# Substitutions in a nanobody against a CHC2 zinc finger

The target is a CHC2 zinc finger from Nitrosomonadaceae.

Target sequence: MNATMRLLQDIKAYLSPRDFYRIELPTMASPRGDDWVNGGLCPFHADRHPGSYYVNLKTGAFCCFSCDANGGDIVSFLQLRDGLSFREALRKLADEWGV

Starting nanobody, numbered sequentially along the chain: QVQLQESGGGLVQAGGSLRLSCAASGITIRGELLAWYRQTPGKQRERIAIIAFDGNTKYVDSVKGRFTISRDDAKNTMYLQMNSLIPEDTAVYYCNLRRYTYRGEEEFWGRGTQVTVSS

Computed backbone of the complex, before any changes:
């Protein structure tokens, strides 16, 4: 297992999508449960009405059925939101979240 | 094997009502994103209603107030109640399920059911 894949494994073991999204989605209401929840305003388009953007608090997956932004985990979220490569997104997660 | 099967289509007079059903097999609809689309000949499929993971619904303006999407997770079935039908609602209606995994979006379609609204 190379260093990049080891870092990914550590991030997924130690950083929950629930904690990540609670910080990174400031318009998300207090989540109930550990699966798909309304994520508040979509960060991928000029959204004024919550209701089309959802995140999965267990897996980190996300989708917006207004602008079609989607991804399978919090790494994908950072890649799309911040325009980062996979390695850059991992580095940002490690640095900002102490992984 | 995942299958989505629509039923309840047919011929109806303008002003009438129909209820479409979409029964799923080989997949559980609980926790999945569900939608109804329709298609007239020569046009692209149009998403007309969506019901999100938490039961929240959205509709295109042309059906708002007349159509109601719902889900019964215990019966593994989605519905479209269609009221005050007009000839412009004539189309093939498709159910759609989207599932989001680590490896990406998976999308499943029914075979469609014809709805014909006569004046």
């Amino acid at each position: 297992m190379n260093a990049t894949m080891r870092l990914l494994q550590d991030i997924k073991a130690y950083l929950s999508p629930r904690d990540f999204y609670r910080i990174e989605l400031p318009t998300m209401a207090s989540p109930r449960g550990d699966d798909w929840v309304n994520g508040g305003l979509c960060p991928f388009h000029a959204d004024r009405h919550p209701g089309s953007y959802y995140v999965n608090l267990k897996t980190g997956a996300f989708c917006c059925f207004s602008c079609d932004a989607n991804g399978g985990d919090i790494v994908s979220f950072l890649q799309l939101r911040d325009g980062l490569s996979f390695r850059e997104a991992l580095r940002k997660l490690a640095d900002e979240w102490g992984v | 094997q995942v299958q989505l099967q629509e039923s309840g289509g047919g011929l109806v007079q303008a002003g009438g009502s129909l209820r479409l059903s979409c029964a799923a097999s080989g997949i559980t609809i609980r926790g999945e994103l569900l939608a109804w689309y329709r298609q007239t000949p020569g046009k692209q499929r149009e998403r007309i209603a969506i019901i999100a993971f938490d039961g929240n619904t959205k509709y295109v303006d042309s059906v708002k107030g007349r159509f109601t999407i719902s889900r019964d997770d215990a019966k593994n079935t989605m519905y479209l109640q269609m009221n005050s039908l007009i000839p412009e609602d004539t189309a093939v209606y498709y159910c759609n399920l989207r599932r989001y995994t680590y490896r990406g979006e998976e999308e499943f379609w029914g075979r469609g059911t014809q709805v014909t609204v006569s004046s």

All structures and binding effects here are computed predictions, not measurements.

## Trial 1

With G to E at position 31 (CDR1) and I to Y at position 50 (CDR2), the modelled interaction gets much weaker. No reliable pose emerges. G31 only grazed target W36, whereas I50 lay against target F65, where a bulky tyrosine may not fit.

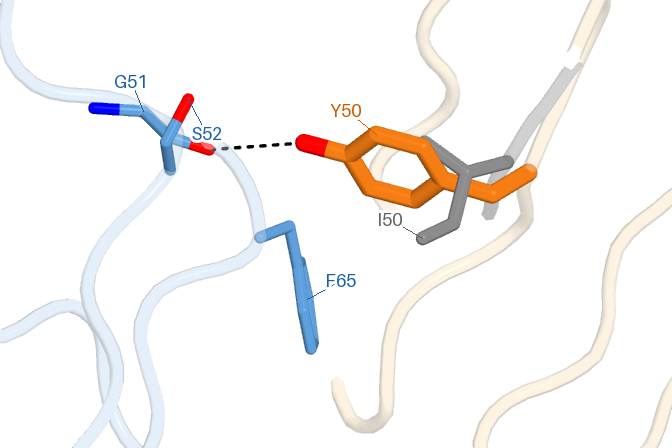
I to Y at position 50 near target G51, S52 and F65, with the old side chain gray, the new one orange and target residues blue. Only one of the repeated predictions is pictured each time, with dashes for its possible hydrogen bonds; the text counts only contacts that most of the models share.

## Trial 2

F to W at position 53 (CDR2), with Y to F at 100 and T to D at 101 (CDR3), leaves the modelled interaction about level. The starting design remains the current lead. W53 keeps target W36 and Y54 but loses C63. F100 meets target W36, C63 and N70 as tyrosine did, suggesting the hydroxyl is dispensable. Position 101 still skims target G72.

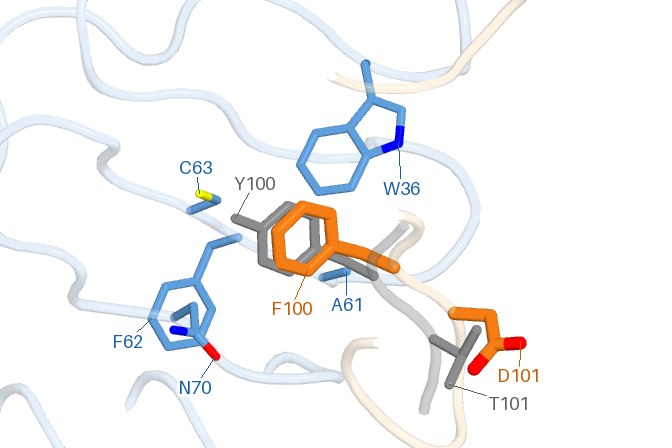
Y to F at 100 and T to D at 101, with target W36, C63 and N70.

## Trial 3

G to I at position 31, F to I at 53 and Y to F at 100 weaken the modelled interaction sharply. The pose is uncertain. Since F100 was tolerated before, suspicion falls on the isoleucines: I53 lacks the flat ring that rested on target W36, Y54 and C63.

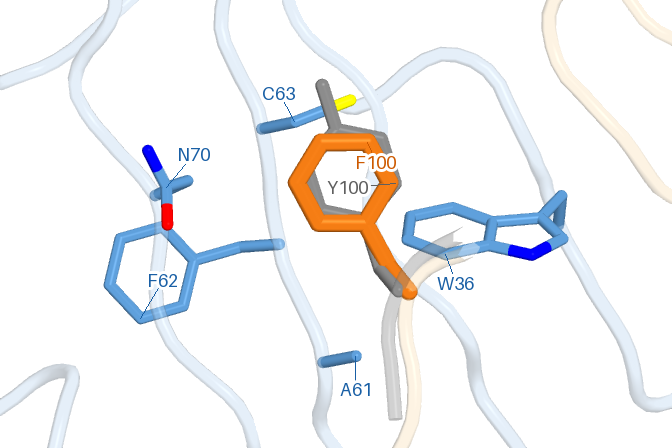
Y to F at 100, overlaid on the earlier pose beside target W36, C63 and N70.

## Trial 4

The modelled interaction gets much weaker with D to S at position 54 and K to S at 58, both in CDR2. No dependable pose remains. Binder D54 touched and hydrogen-bonded to target Y54, while K58 lay along target G51 and F65. Serine may be too short to replace them.

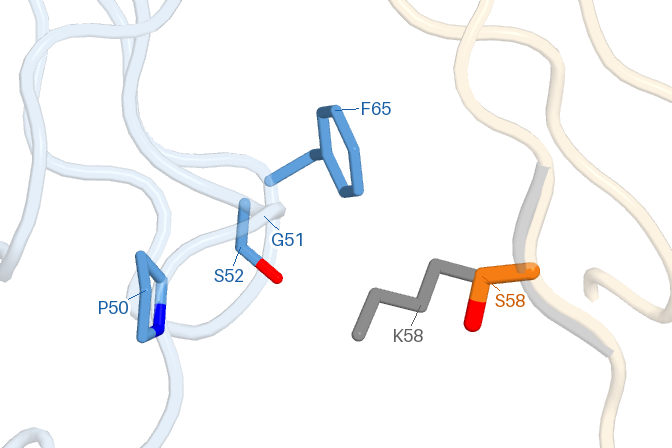
K to S at 58, overlaid on the earlier pose beside target G51 and F65.

## Trial 5

D to T at position 54 and N to S at 56 (CDR2) make the modelled interaction far weaker, leaving placement uncertain. N56 only brushed target G51 and Y54, so the likelier cost is losing the binder's carboxylate, a good acceptor for a tyrosine hydroxyl.

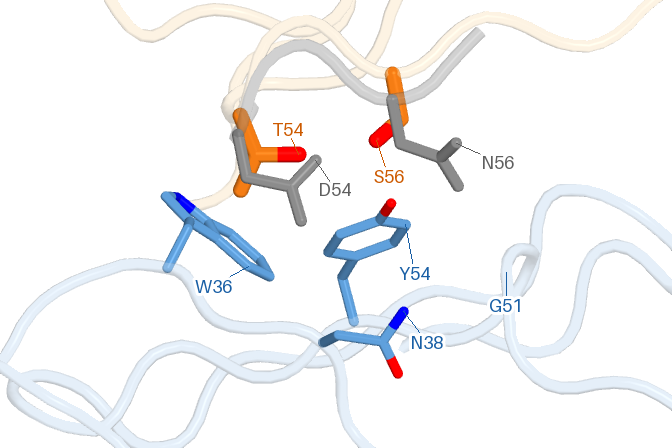
D to T at 54 and N to S at 56, with target G51 and Y54.

## Trial 6

After D to V at position 54, Y to F at 100 and E to T at 105 (CDR3), the modelled interaction is much weaker. There is no trustworthy pose. E105 scarcely reached target N70, and valine's side chain cannot hydrogen-bond to target Y54, again implicating binder position 54.

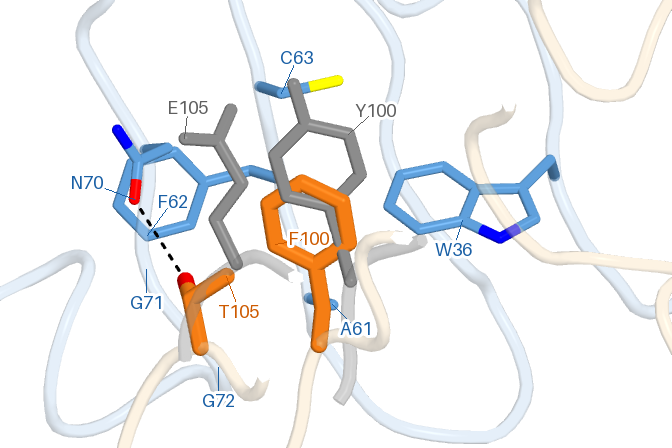
Y to F at 100 and E to T at 105, with target W36, C63 and N70.

## Trial 7

With G to D at position 31, F to W at 53 and Y to F at 100, the modelled interaction gets stronger. This becomes the current lead. W53 and F100 sit as in trial 2, which points toward D31 or the retained T101. Yet D31 lies near the like-charged target D35, and binder K58 loses target G51, so the contacts do not explain the gain.

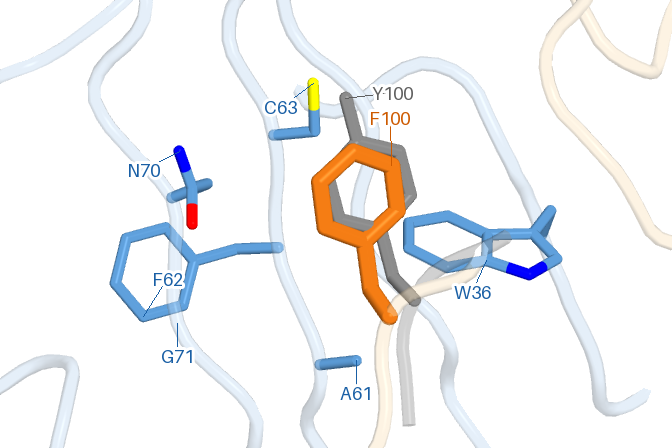
Y to F at 100, with target W36, C63 and N70.

## Trial 8

A to W at position 52 (CDR2), N to H at 56 and F to Y at 100 greatly weaken the modelled interaction. No pose is convincing. In the current lead, A52 tucks against target Y54 and F65, probably leaving little room for tryptophan. N56 hydrogen-bonds to the target G51 backbone, which histidine may not manage.

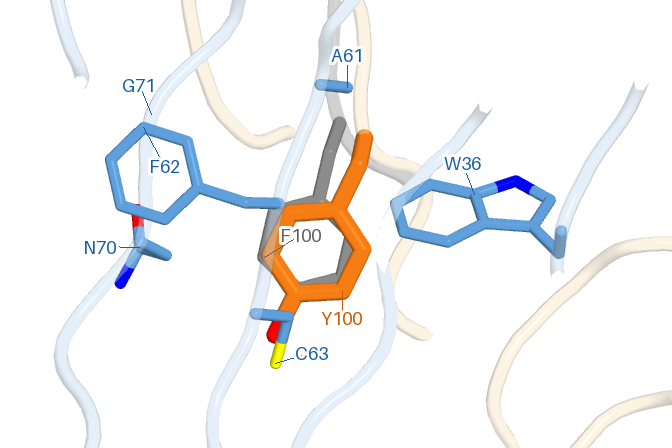
F to Y at 100, overlaid on the earlier pose beside target W36, C63 and N70.

## Trial 9

The modelled interaction becomes far weaker with W to Y at position 53 and N to K at 56. The pose is unresolved. Tyrosine brings a hydroxyl toward target W36 and Y54, and the long lysine may forfeit the bond to target G51. Either could be responsible.

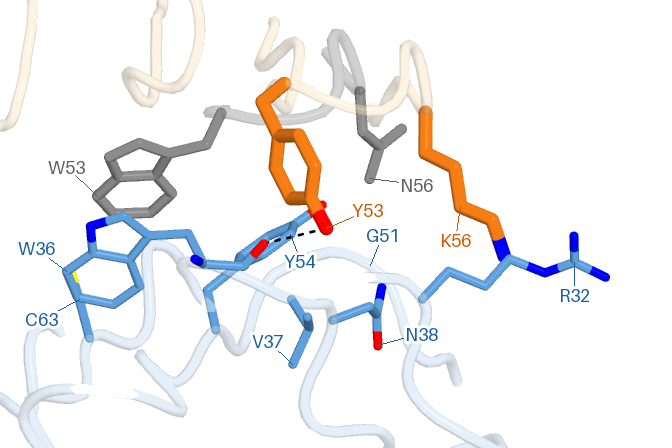
W to Y at 53 and N to K at 56, with target W36, G51 and Y54.

## Trial 10

L to N at position 33 (CDR1) and Y to L at 102 (CDR3) leave the modelled interaction much weaker, without a reliable pose. Y102 merely skimmed target G72 and D73. L33 pressed against target F65, a ring that polar asparagine probably suits poorly.

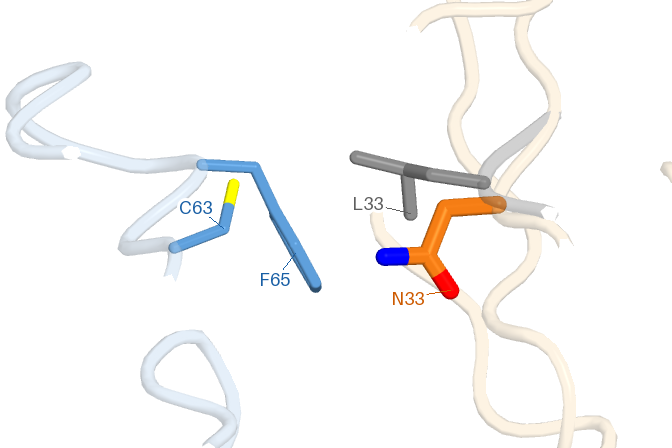
L to N at 33, overlaid on the earlier pose beside target C63 and F65.

## Trial 11

With A to T at position 52, R to K at 98 (CDR3) and Y to H at 102, the modelled interaction weakens steeply. Placement is uncertain. Branched threonine may crowd target Y54 and F65. R98 formed a salt bridge with target D68, and lysine keeps the charge but not arginine's reach.

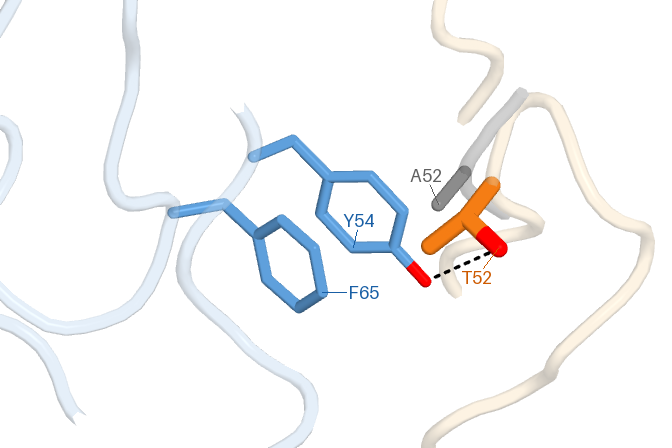
A to T at 52, with target Y54 and F65.

## Trial 12

K to D at position 58, T to D at 101 and Y to T at 102 make the modelled interaction stronger. All three carry forward into the current lead. D58 only grazes target F65, and binder A52 loses that contact. D101 still skims target G72, while T102 brushes target K12 as well as G72 and D73. These faint contacts offer no clear explanation.

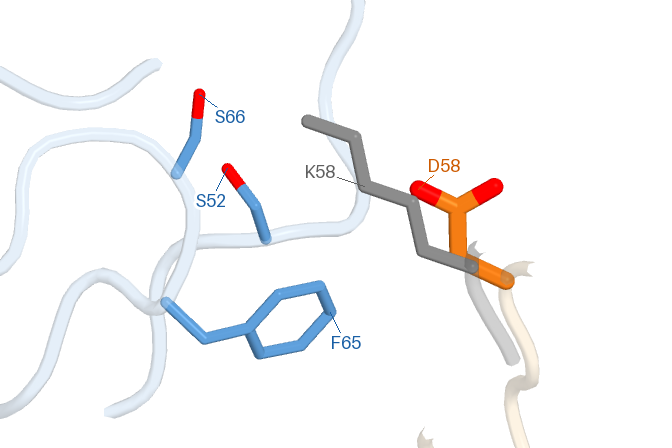
K to D at 58, with target S52, F65 and S66.

## Trial 13

The modelled interaction gets stronger with E to F at position 32 (CDR1) and T to F at 102. This variant is now the current lead. Neither residue at 32 steadily touches the target, and F102 keeps threonine's light contacts. Binder D31 no longer sits close to target D35, so reduced repulsion may contribute.

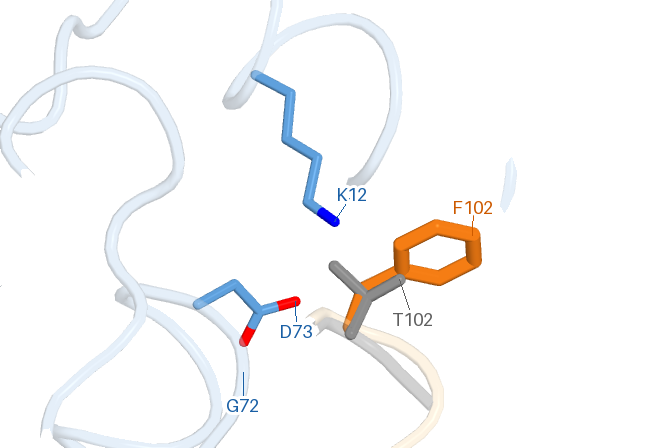
T to F at 102, with target K12, G72 and D73.

## Trial 14

W to Y at position 53, N to S at 56 and D to S at 101 make the modelled interaction weaker. The pose shifts: Y53 leaves target W36 and Y54 for D35, S56 loses the bond to target G51, and binder D54 disengages from target Y54. Binder D31 gains a backbone hydrogen bond to target W36, and L33 meets target W36 and Y54, apparently without compensating.

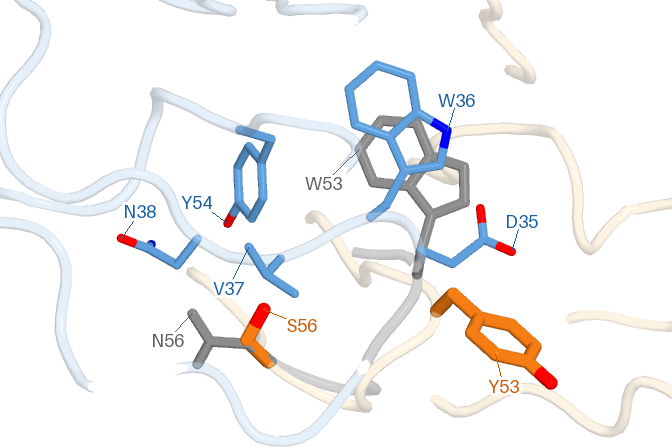
W to Y at 53 and N to S at 56, with the old binder overlaid on the new pose beside target D35, W36 and Y54.

## Trial 15

L to M at position 33, W to F at 53 and F to L at 100 yield a far weaker modelled interaction. No pose is dependable. F53 served in the starting design, so likelier causes are flexible methionine beside target F65 or losing the ring against target W36, C63 and N70.

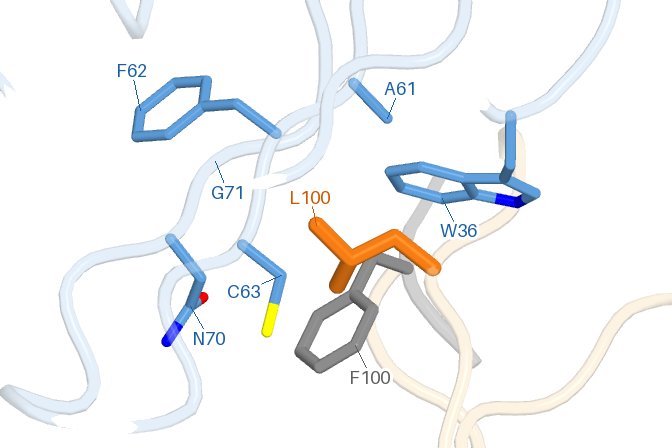
F to L at 100, with target W36, C63 and N70.

## Trial 16

With D to F at position 31, L to F at 33 and D to I at 54, the modelled interaction gets much weaker. The pose is in doubt. The new rings may crowd target W36 and F65, and isoleucine cannot replace aspartate's hydrogen bond to target Y54.

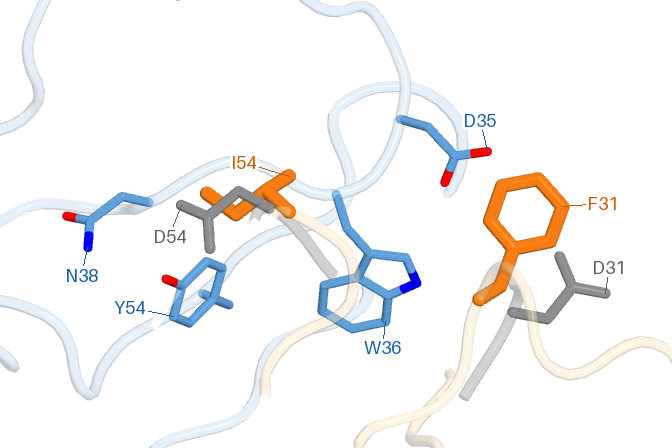
D to I at 54 and D to F at 31, overlaid on the earlier pose beside target D35, W36 and Y54.

## Trial 17

A to Y at position 52, W to F at 53 and D to S at 54 weaken the modelled interaction. The nanobody adopts a different pose. Y52 meets target D10, A13 and Y14; F53 meets target M1, R6, Q9 and D10; and F53 and S54 make backbone hydrogen bonds with D10. The altered loop probably no longer suits the surface around target Y54.

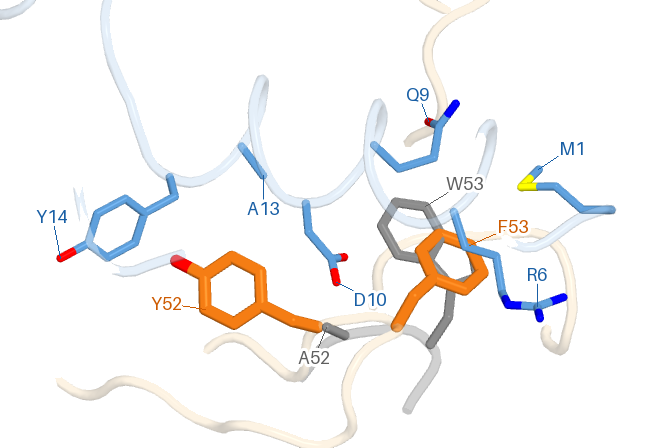
W to F at 53 and A to Y at 52, with the old binder overlaid on the new pose beside target R6, D10 and Y14.

## Trial 18

I to L at position 50, D to P at 58 and F to Y at 100 make the modelled interaction much weaker. The contacts do not show why: L50 and P58 both rest on target F65, Y100 keeps phenylalanine's partners, and binder W53 gains target C63. Proline might strain the backbone.

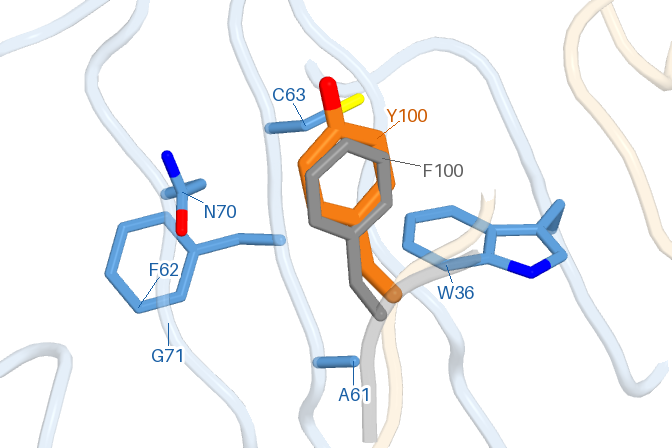
F to Y at 100, with target W36, C63 and N70.

## What the predictions favor

The best design comes from trial 13, with a confidently modelled interface and a predicted interaction far stronger than the starting design's. It carries D31, F32, W53, D58, F100, D101 and F102.

Final sequence: QVQLQESGGGLVQAGGSLRLSCAASGITIRDFLLAWYRQTPGKQRERIAIIAWDGNTDYVDSVKGRFTISRDDAKNTMYLQMNSLIPEDTAVYYCNLRRFDFRGEEEFWGRGTQVTVSS

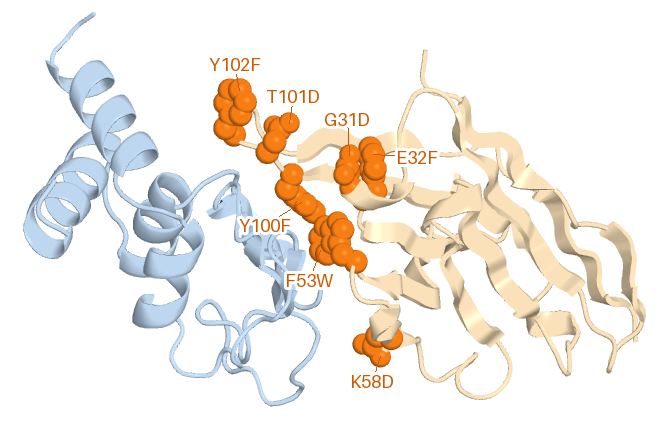
The final complex, with the target pale blue, the binder pale orange and side chains that differ from the start as orange spheres.

The predictions favor covering the target's aromatic residues closely. Binder L33 and I50 supply aliphatic surfaces for target F65, whose backbone hydrogen-bonds to framework R47. Small A52 fits against target Y54. Rings at binder positions 53 (W or F) and 100 (F or Y) flank target W36.

Polar contacts complete the site: binder D54 with target Y54, N56 with the target G51 backbone, and R98 with target D68. Binder positions 31, 32, 58, 101 and 102 lie at the margins and offer more room for change.

The predictions disfavor replacing L33, I50, D54 or N56, enlarging A52, putting tyrosine at 53, and removing the ring at 53 or 100. Because every trial combines substitutions, these preferences are inferred patterns rather than isolated effects.